Client: The target is the divalent-cation tolerance protein CutA from Vibrionales.

Its sequence is: MLKSAVCNRMKEELCIVLTTTDCQKTVQTIIEAALERELSACIQTLPIQSSYKWEGKLHQDSETLLIFKTQKVCYKKLEDLISSLHNYEVPEVIQLSISEGFSPYLTWLKESTRC

The starting nanobody, numbered sequentially along the chain, is: QVQLQESGGGLVQAGGSLRLSCTTSGFTSPIKTMSWFRQAPGEEREFVGAIVVPVDDTDYADSVKGRFTISRDNAKNTFYLQMNSLKTEDTAVYYCAKPRGFRSGRSEEFYDYWGQGTQVTVSS

Computed backbone of the complex, before any changes:
Amino acid sequence: MLKSAVCNRMKEELCIVLTTTDCQKTVQTIIEAALERELSACIQTLPIQSSYKWEGKLHQDSETLLIFKTQKVCYKKLEDLISSLHNYEVPEVIQLSISEGFSPYLTWLKESTRC
Amino acid sequence: QVQLQESGGGLVQAGGSLRLSCTTSGFTSPIKTMSWFRQAPGEEREFVGAIVVPVDDTDYADSVKGRFTISRDNAKNTFYLQMNSLKTEDTAVYYCAKPRGFRSGRSEEFYDYWGQGTQVTVSS
Repeated sequence: MLKSAVCNRMKEELCIVLTTTDCQKTVQTIIEAALERELSACIQTLPIQSSYKWEGKLHQDSETLLIFKTQKVCYKKLEDLISSLHNYEVPEVIQLSISEGFSPYLTWLKESTRC
Repeated sequence: QVQLQESGGGLVQAGGSLRLSCTTSGFTSPIKTMSWFRQAPGEEREFVGAIVVPVDDTDYADSVKGRFTISRDNAKNTFYLQMNSLKTEDTAVYYCAKPRGFRSGRSEEFYDYWGQGTQVTVSS
């Protein structure tokens, strides 16, 4: 019972945050700032292709996806940091709740962030 | 009302220098990218360079790299294109342009705010 209650609280406290950019210096700058300010425990990057319509035309561009592991209480500060450093005026910045995870990892994640 | 206004064009001898200005007004959000394009007579508009704010990272077309420098002055709401070691091939109308809000890049299709342009003529 106590282990289950602790595990459930961590699920409600933790999230991943996503953003994308086509500028590698922006990627590096955001990562360094977020880790230095302890707004994320770990940031993973992936090269991606993005497809969307713009003015009736299909566009495809190469971007980097950034995946931040953090606490929900950090989200607003992290969103503000990302948007201030981002090279797009309207960047993607979204939060997804972590519904379940390996408990020692989730503990490390929480202990590695300060908001 | 959103506006971009270029200035500083003119006639210059090859090897000379000019500085173009792009003054911005009417924008309610901070500008995150400003680019310069140019169009010579009978040619398509081509990318010259861009500056990304706030990191001030710059990107330049190969034809101008090492000769042109983009900078900004936030207090004056102005972006600059410093053009050094000018060549006759640099003769064109120069435009500053700002992308739509969710993307940027070298293709003119990403830009929907354009200035009226300023003529640069480089004589031999």

Consultant: Every structure and binding effect discussed here is computed, not measured.

Client: What happens when the nanobody takes K32E, R100V and F102I together?

Consultant: Computed binding goes down, so the starting design remains the parent, the one that new mutations are made on. In the parent, K32 in CDR1 hydrogen-bonds to the target backbone at S83, S84 and H86. In CDR3, R100 rests against target W54, and F102 against target Y52 and W54. The variant has no reliable bound structure. Glutamate cannot donate lysine's hydrogen bonds, a plausible cause, but this design does not separate the mutations.

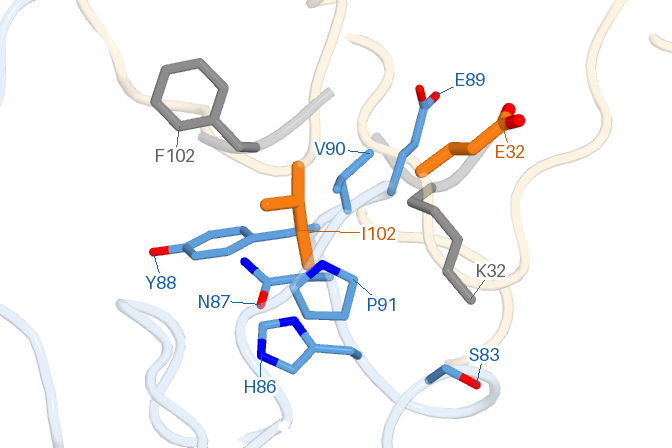
Binder K32E and F102I laid onto the parent's pose near target S83 and H86 to P91, with old side chains gray, new ones orange and target residues blue. Dashes in these pictures mark polar contacts in a single prediction; only those that persist from model to model count as bonds in the text.

Client: What about F102H alone?

Consultant: Computed binding holds level, and the parent stays. The histidine touches target V90 instead of Y52 and W54, while binder F110 picks up contact with target H59. The phenylalanine's aromatic contacts appear replaceable.

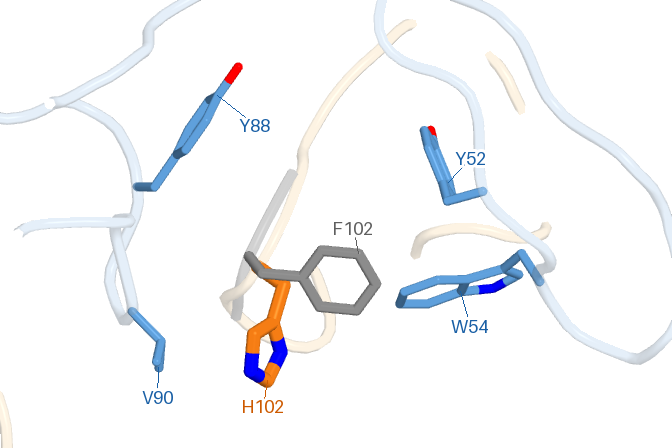
Binder F102H beside target Y52, W54, Y88 and V90.

Client: How does S104F fare?

Consultant: It is expected to reduce affinity and is dropped. This CDR3 serine only grazes target D22, N87 and Y88. With phenylalanine, the nanobody cannot be placed with confidence, perhaps because a large nonpolar ring suits this polar spot poorly.

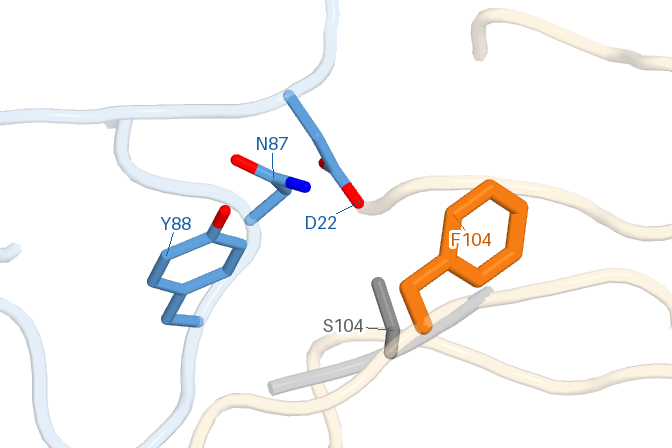
Binder S104F near target D22, N87 and Y88.

Client: And P54A, in CDR2?

Consultant: Computed binding goes up sharply, and this design becomes the parent. Alanine lies against L85 in a target helix, just as proline does. The differences are elsewhere: binder E109 gains a backbone hydrogen bond with target W54, binder F110 meets target Y52 and H59, and binder K32 loses its bond to target S84. Removing proline's backbone constraint may let the whole nanobody seat better, though the local contact does not explain the gain.

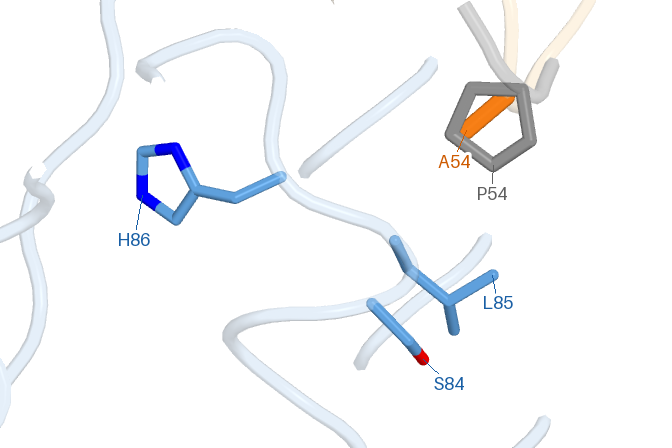
Binder P54A next to target S84, L85 and H86.

Client: What do K98V, R100H and R103L do to that parent?

Consultant: Together they are expected to reduce affinity greatly, so none is kept. In the parent's CDR3, K98 forms a salt bridge with target E89, and R100 only brushes target W54. Binder R103 lies along target Y52 and Y88 and pairs with target D61 and E63. No dependable pose emerges for the variant. Losing the positive charges that face these acidic residues is a likely reason, though no single mutation can be blamed.

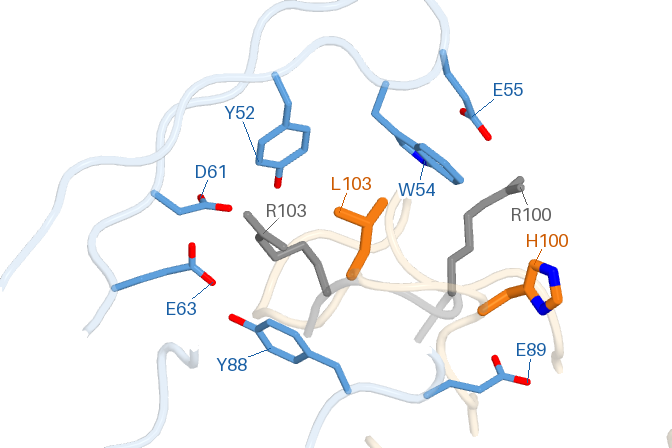
Binder R103L and R100H among target Y52, W54, E55, D61, E63, Y88 and E89.

Client: What does F102V do?

Consultant: It leaves computed binding essentially unchanged and is not adopted. Valine still reaches target W54 and V90, but both it and binder F110 lose touch with target Y52. A smaller hydrophobic side chain seems sufficient.

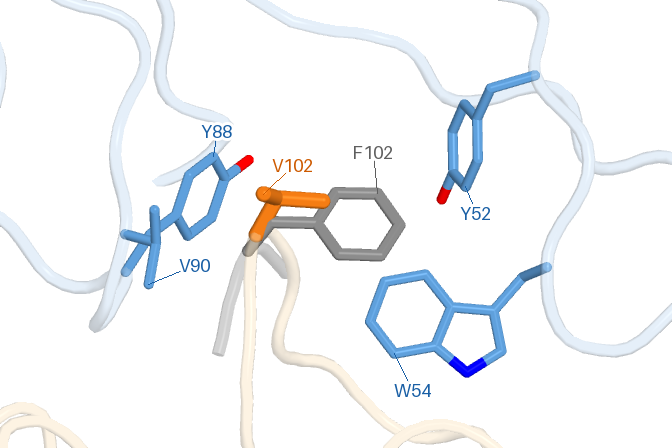
Binder F102V with target Y52, W54, Y88 and V90.

Client: How about D57E?

Consultant: Expected affinity is about the same, so the parent keeps D57. This CDR2 aspartate sits against target K25. The longer glutamate preserves the charge and also reaches target C23, with no evident benefit.

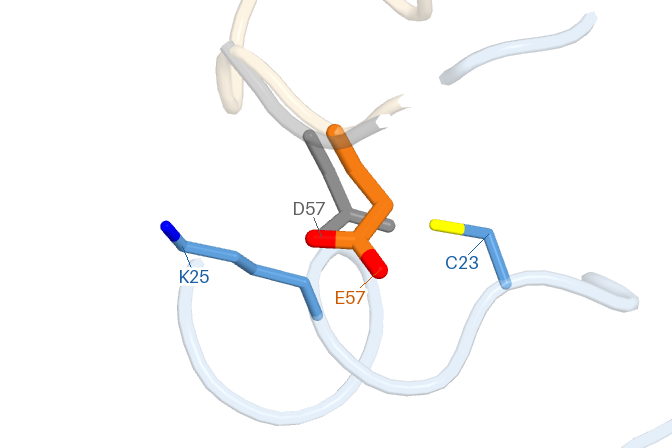
Binder D57E beside target C23 and K25.

Client: And S104N?

Consultant: This mutation is expected to enhance affinity, and it joins P54A in the parent. Where serine hardly reaches the target, asparagine hydrogen-bonds to the backbone of target N87 and nestles against Y88. Its amide seems to offer the length that serine lacks and the polarity that phenylalanine lacks.

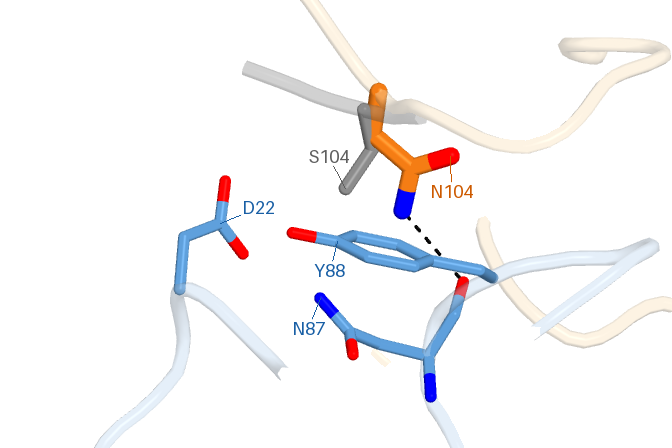
Binder S104N near target D22, N87 and Y88.

Client: What comes of combining F102V, R103K and F110W?

Consultant: Computed binding goes down, and the parent stands. Binder K103 keeps arginine's contacts with target Y52, Y88 and E63 but loses the salt bridge to D61. Binder V102 gives up target Y52, while W110 adds it to phenylalanine's contacts with target W54 and H59. Binder E109 also gains a hydrogen bond to target H59. Since F102V is neutral on an earlier parent, suspicion falls on lysine's narrower charged tip, but the bulkier tryptophan could contribute.

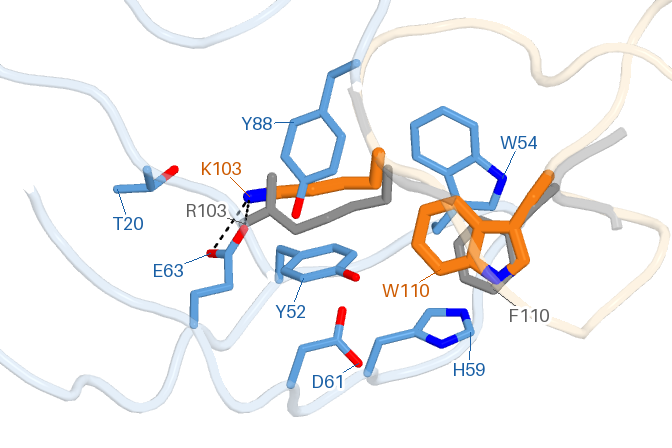
Binder R103K and F110W among target Y52, W54, H59, D61, E63 and Y88.

Client: What is the effect of V55E?

Consultant: Computed binding goes down steeply, so valine stays. In the parent, this CDR2 residue fits against K25 and T29 on a target helix and makes a backbone hydrogen bond with K25. Glutamate trades these for a hydrogen bond to T29. Binder D57 also loses target C23, and binder F110 loses target W54. The new bond probably cannot repay the lost packing and the cost of partly burying a charge.

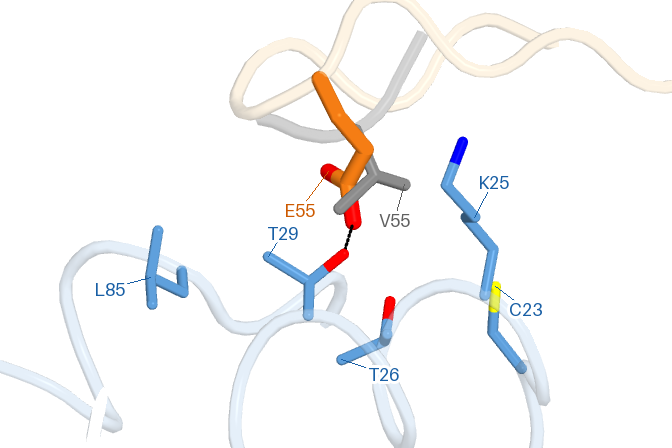
Binder V55E with target C23, K25, T26, T29 and L85.

Client: What about F102I by itself?

Consultant: No real change in affinity is expected, and the parent is retained. Like valine, isoleucine holds on to target W54 and V90 while letting go of Y52. That hints that the first design's loss comes from K32E or R100V, although the parents differ.

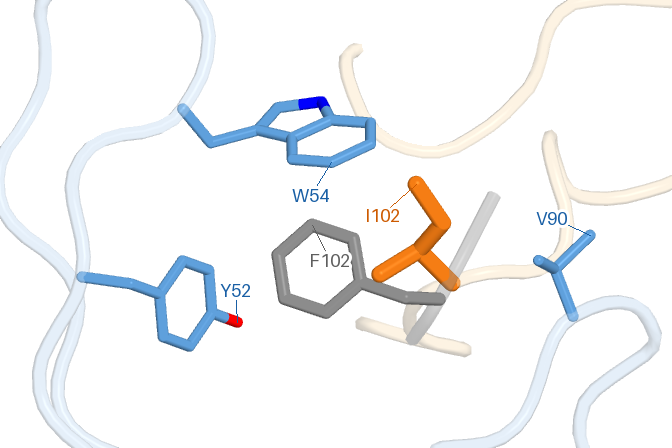
Binder F102I beside target Y52, W54 and V90.

Client: How does N104F compare with the parent?

Consultant: It is expected to reduce affinity severely and is discarded. The ring touches target N87 and Y88 but cannot make asparagine's hydrogen bond to the N87 backbone. Elsewhere, binder E109 gains a hydrogen bond to target H59, and binder D57 parts from target C23. Phenylalanine loses to both serine and asparagine here, suggesting that nonpolar bulk is itself a poor fit.

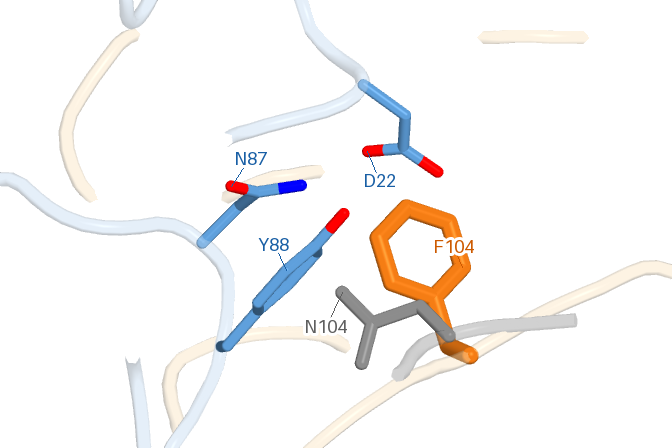
Binder N104F near target D22, N87 and Y88.

Client: And R103Q?

Consultant: Computed binding goes down, so arginine remains. Glutamine still lies against target Y52 and hydrogen-bonds to Y88, but the salt bridges to target D61 and E63 disappear. Binder K32 gains contact with target Y88, while binder F102 loses target Y52. This single mutation supports the idea that the acidic patch on the target's strand needs a positive partner.

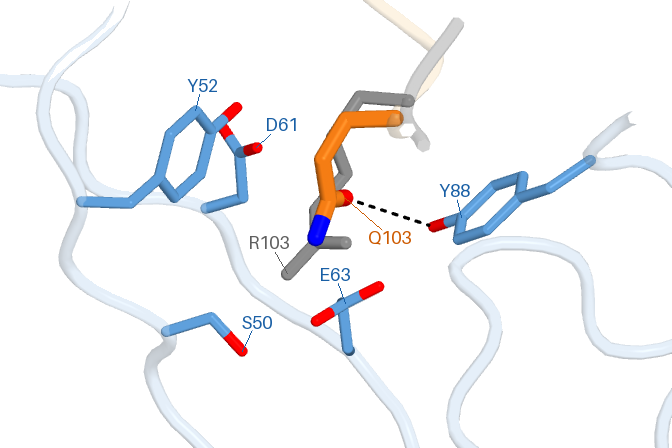
Binder R103Q among target S50, Y52, D61, E63 and Y88.

Client: What happens with T33R, in CDR1?

Consultant: A large reduction in affinity is expected, and the parent keeps T33. Threonine hydrogen-bonds to the backbone of target N87, whereas arginine finds no lasting partner. Binder N104 also slips off target Y88, and a new salt bridge from binder R100 to target E55 does not compensate. Arginine is probably too long for this close approach.

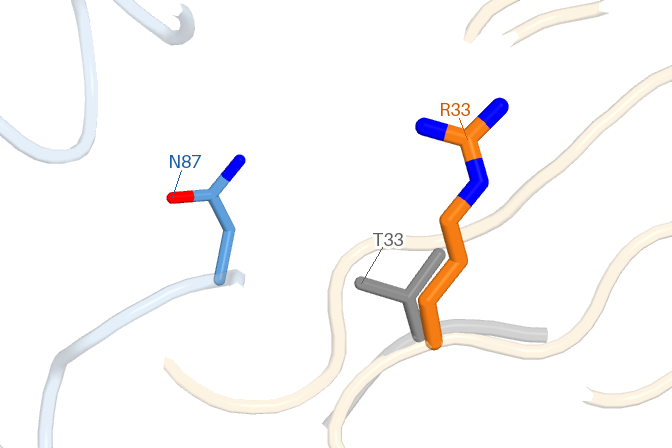
Binder T33R next to target N87.

Client: What about A54V, R103H and N104Q together?

Consultant: Computed binding goes down, and none carries forward. Binder V54 still touches target L85, and Q104 preserves asparagine's contacts with target N87 and Y88. Binder H103 keeps target Y52 but loses Y88, and a hydrogen bond to D61 replaces the salt bridges. Binder K32 gains a bond to the target's H86 backbone, and binder F102 loses target Y52. The missing arginine is the likeliest cause, though it is not isolated here.

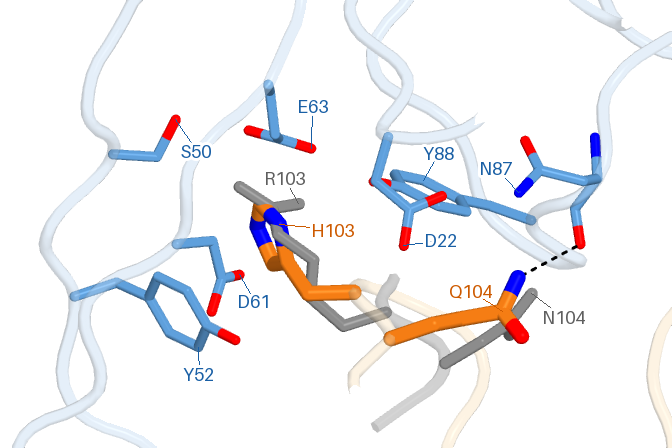
Binder R103H and N104Q with target D22, Y52, D61, E63, N87 and Y88.

Client: How does F102S do?

Consultant: Computed binding stays about level, leaving the parent in place. Serine retains only the contact with target V90, giving up Y52 and W54, while binder R103 now reaches target W54. Even a small polar residue is tolerated, perhaps because its neighbor covers some of the vacated surface.

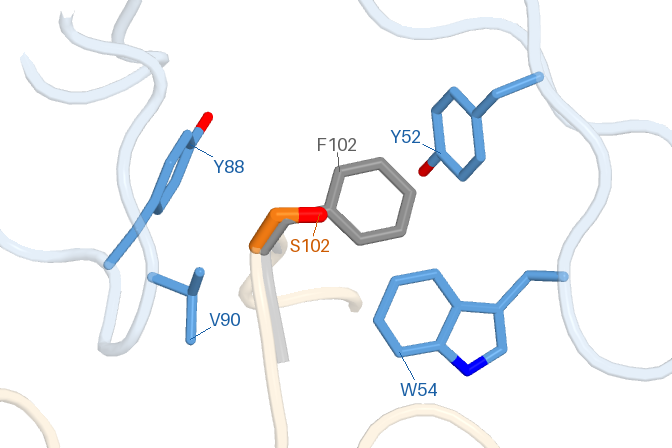
Binder F102S beside target Y52, W54, Y88 and V90.

Client: And the combination of V52A, F102V and S107G?

Consultant: Computed binding goes up, making this design the parent. In CDR2, A52 only skims target N87, where valine makes firm contact. Binder V102 keeps target V90 but not Y52 or W54, and binder position 107 has no stable contact before or after. Binder K32 gains contact with target Y88. Smaller side chains and a flexible glycine may help the loops settle, but the contacts neither explain the gain nor single out a mutation.

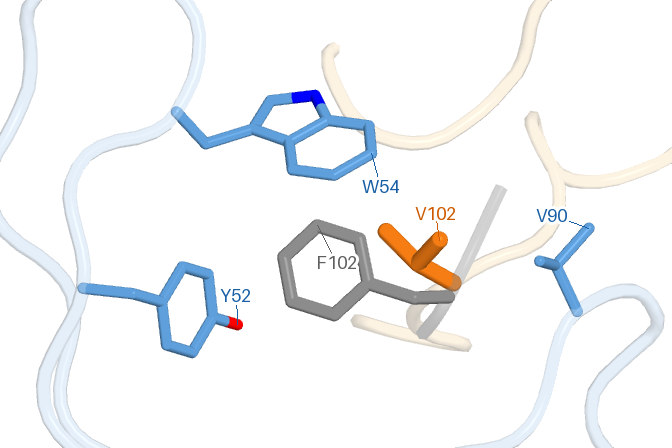
Binder F102V with target Y52, W54 and V90.

Client: What does K32G do?

Consultant: It is expected to reduce affinity drastically, so lysine stays. The parent's K32 hydrogen-bonds to the backbone of target S83 and stretches along N87, Y88 and E89. Glycine has no side chain to do either, and no trustworthy pose results. The lysine appears to anchor CDR1 where the target helix ends, a place where exposed carbonyls generally favor positive charge.

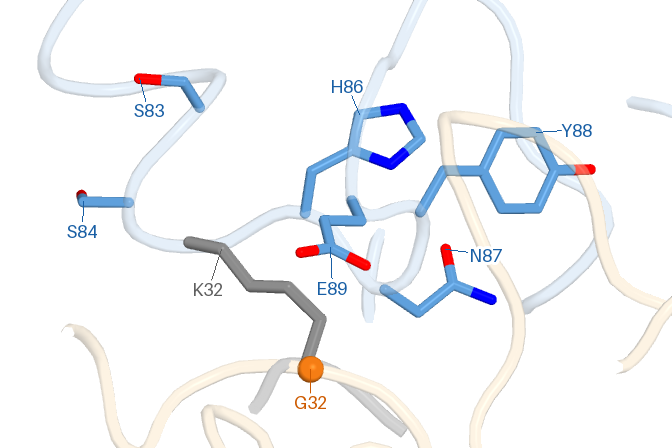
Binder K32G laid onto the parent's pose near target S83, S84 and H86 to E89.

Client: And D57S?

Consultant: Computed binding hardly moves, and the parent is unchanged. Serine stays against target K25 but loses C23, while binder V55 gains target T26. With glutamate and serine both tolerated, neither length nor negative charge seems decisive here.

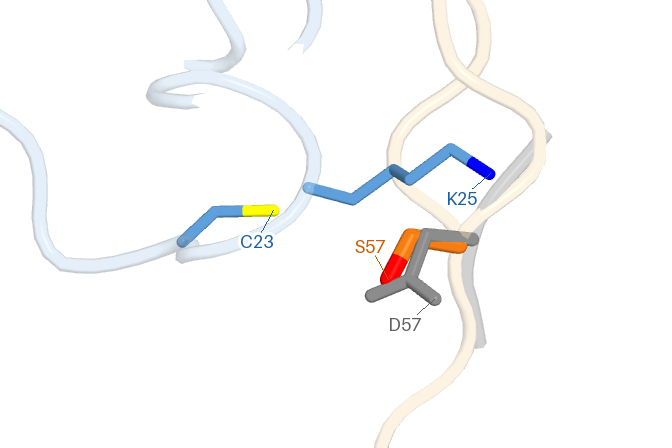
Binder D57S beside target C23 and K25.

Client: Which design ranks best overall?

Consultant: The one carrying V52A, P54A, F102V, S104N and S107G. Its computed binding is far above the starting design's, and its interface is predicted with confidence.

Its sequence is: QVQLQESGGGLVQAGGSLRLSCTTSGFTSPIKTMSWFRQAPGEEREFVGAIAVAVDDTDYADSVKGRFTISRDNAKNTFYLQMNSLKTEDTAVYYCAKPRGVRNGRGEEFYDYWGQGTQVTVSS

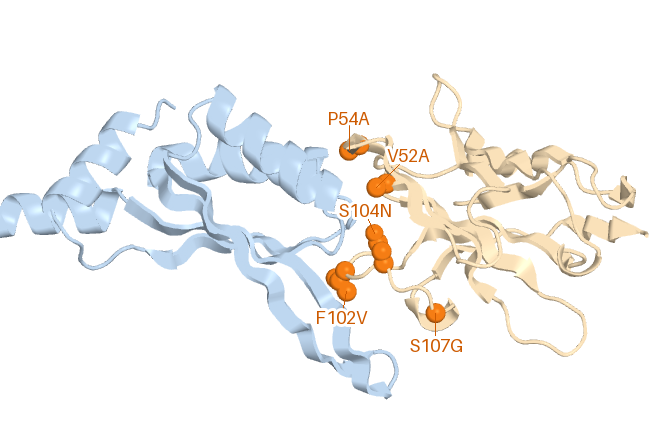
The whole final complex, with the target pale blue, the binder pale orange and the side chains that differ from the start as orange spheres.

Client: What does this target want from a binder?

Consultant: The predictions favor side chains that hydrogen-bond to the target backbone at S83 and N87, namely binder K32, T33 and N104, alongside a backbone pairing of binder G101 with target V90. They also favor positive charge facing the target's acids, especially binder R103 at D61 and E63. Binder K98 pairs with target E89, though it is never varied alone.

Compact nonpolar residues suit the target helices, with binder A54 on L85 and binder V55 on K25 and T29. Binder E109 and F110 together cover target Y52, W54 and H59. Binder positions 57 and 102 are permissive, while A52 and G107 are supported only in combination with V102.

In the binder, the predictions argue against proline at 54, glutamate at 55, arginine at 33, phenylalanine at 104, and giving up either K32 or R103.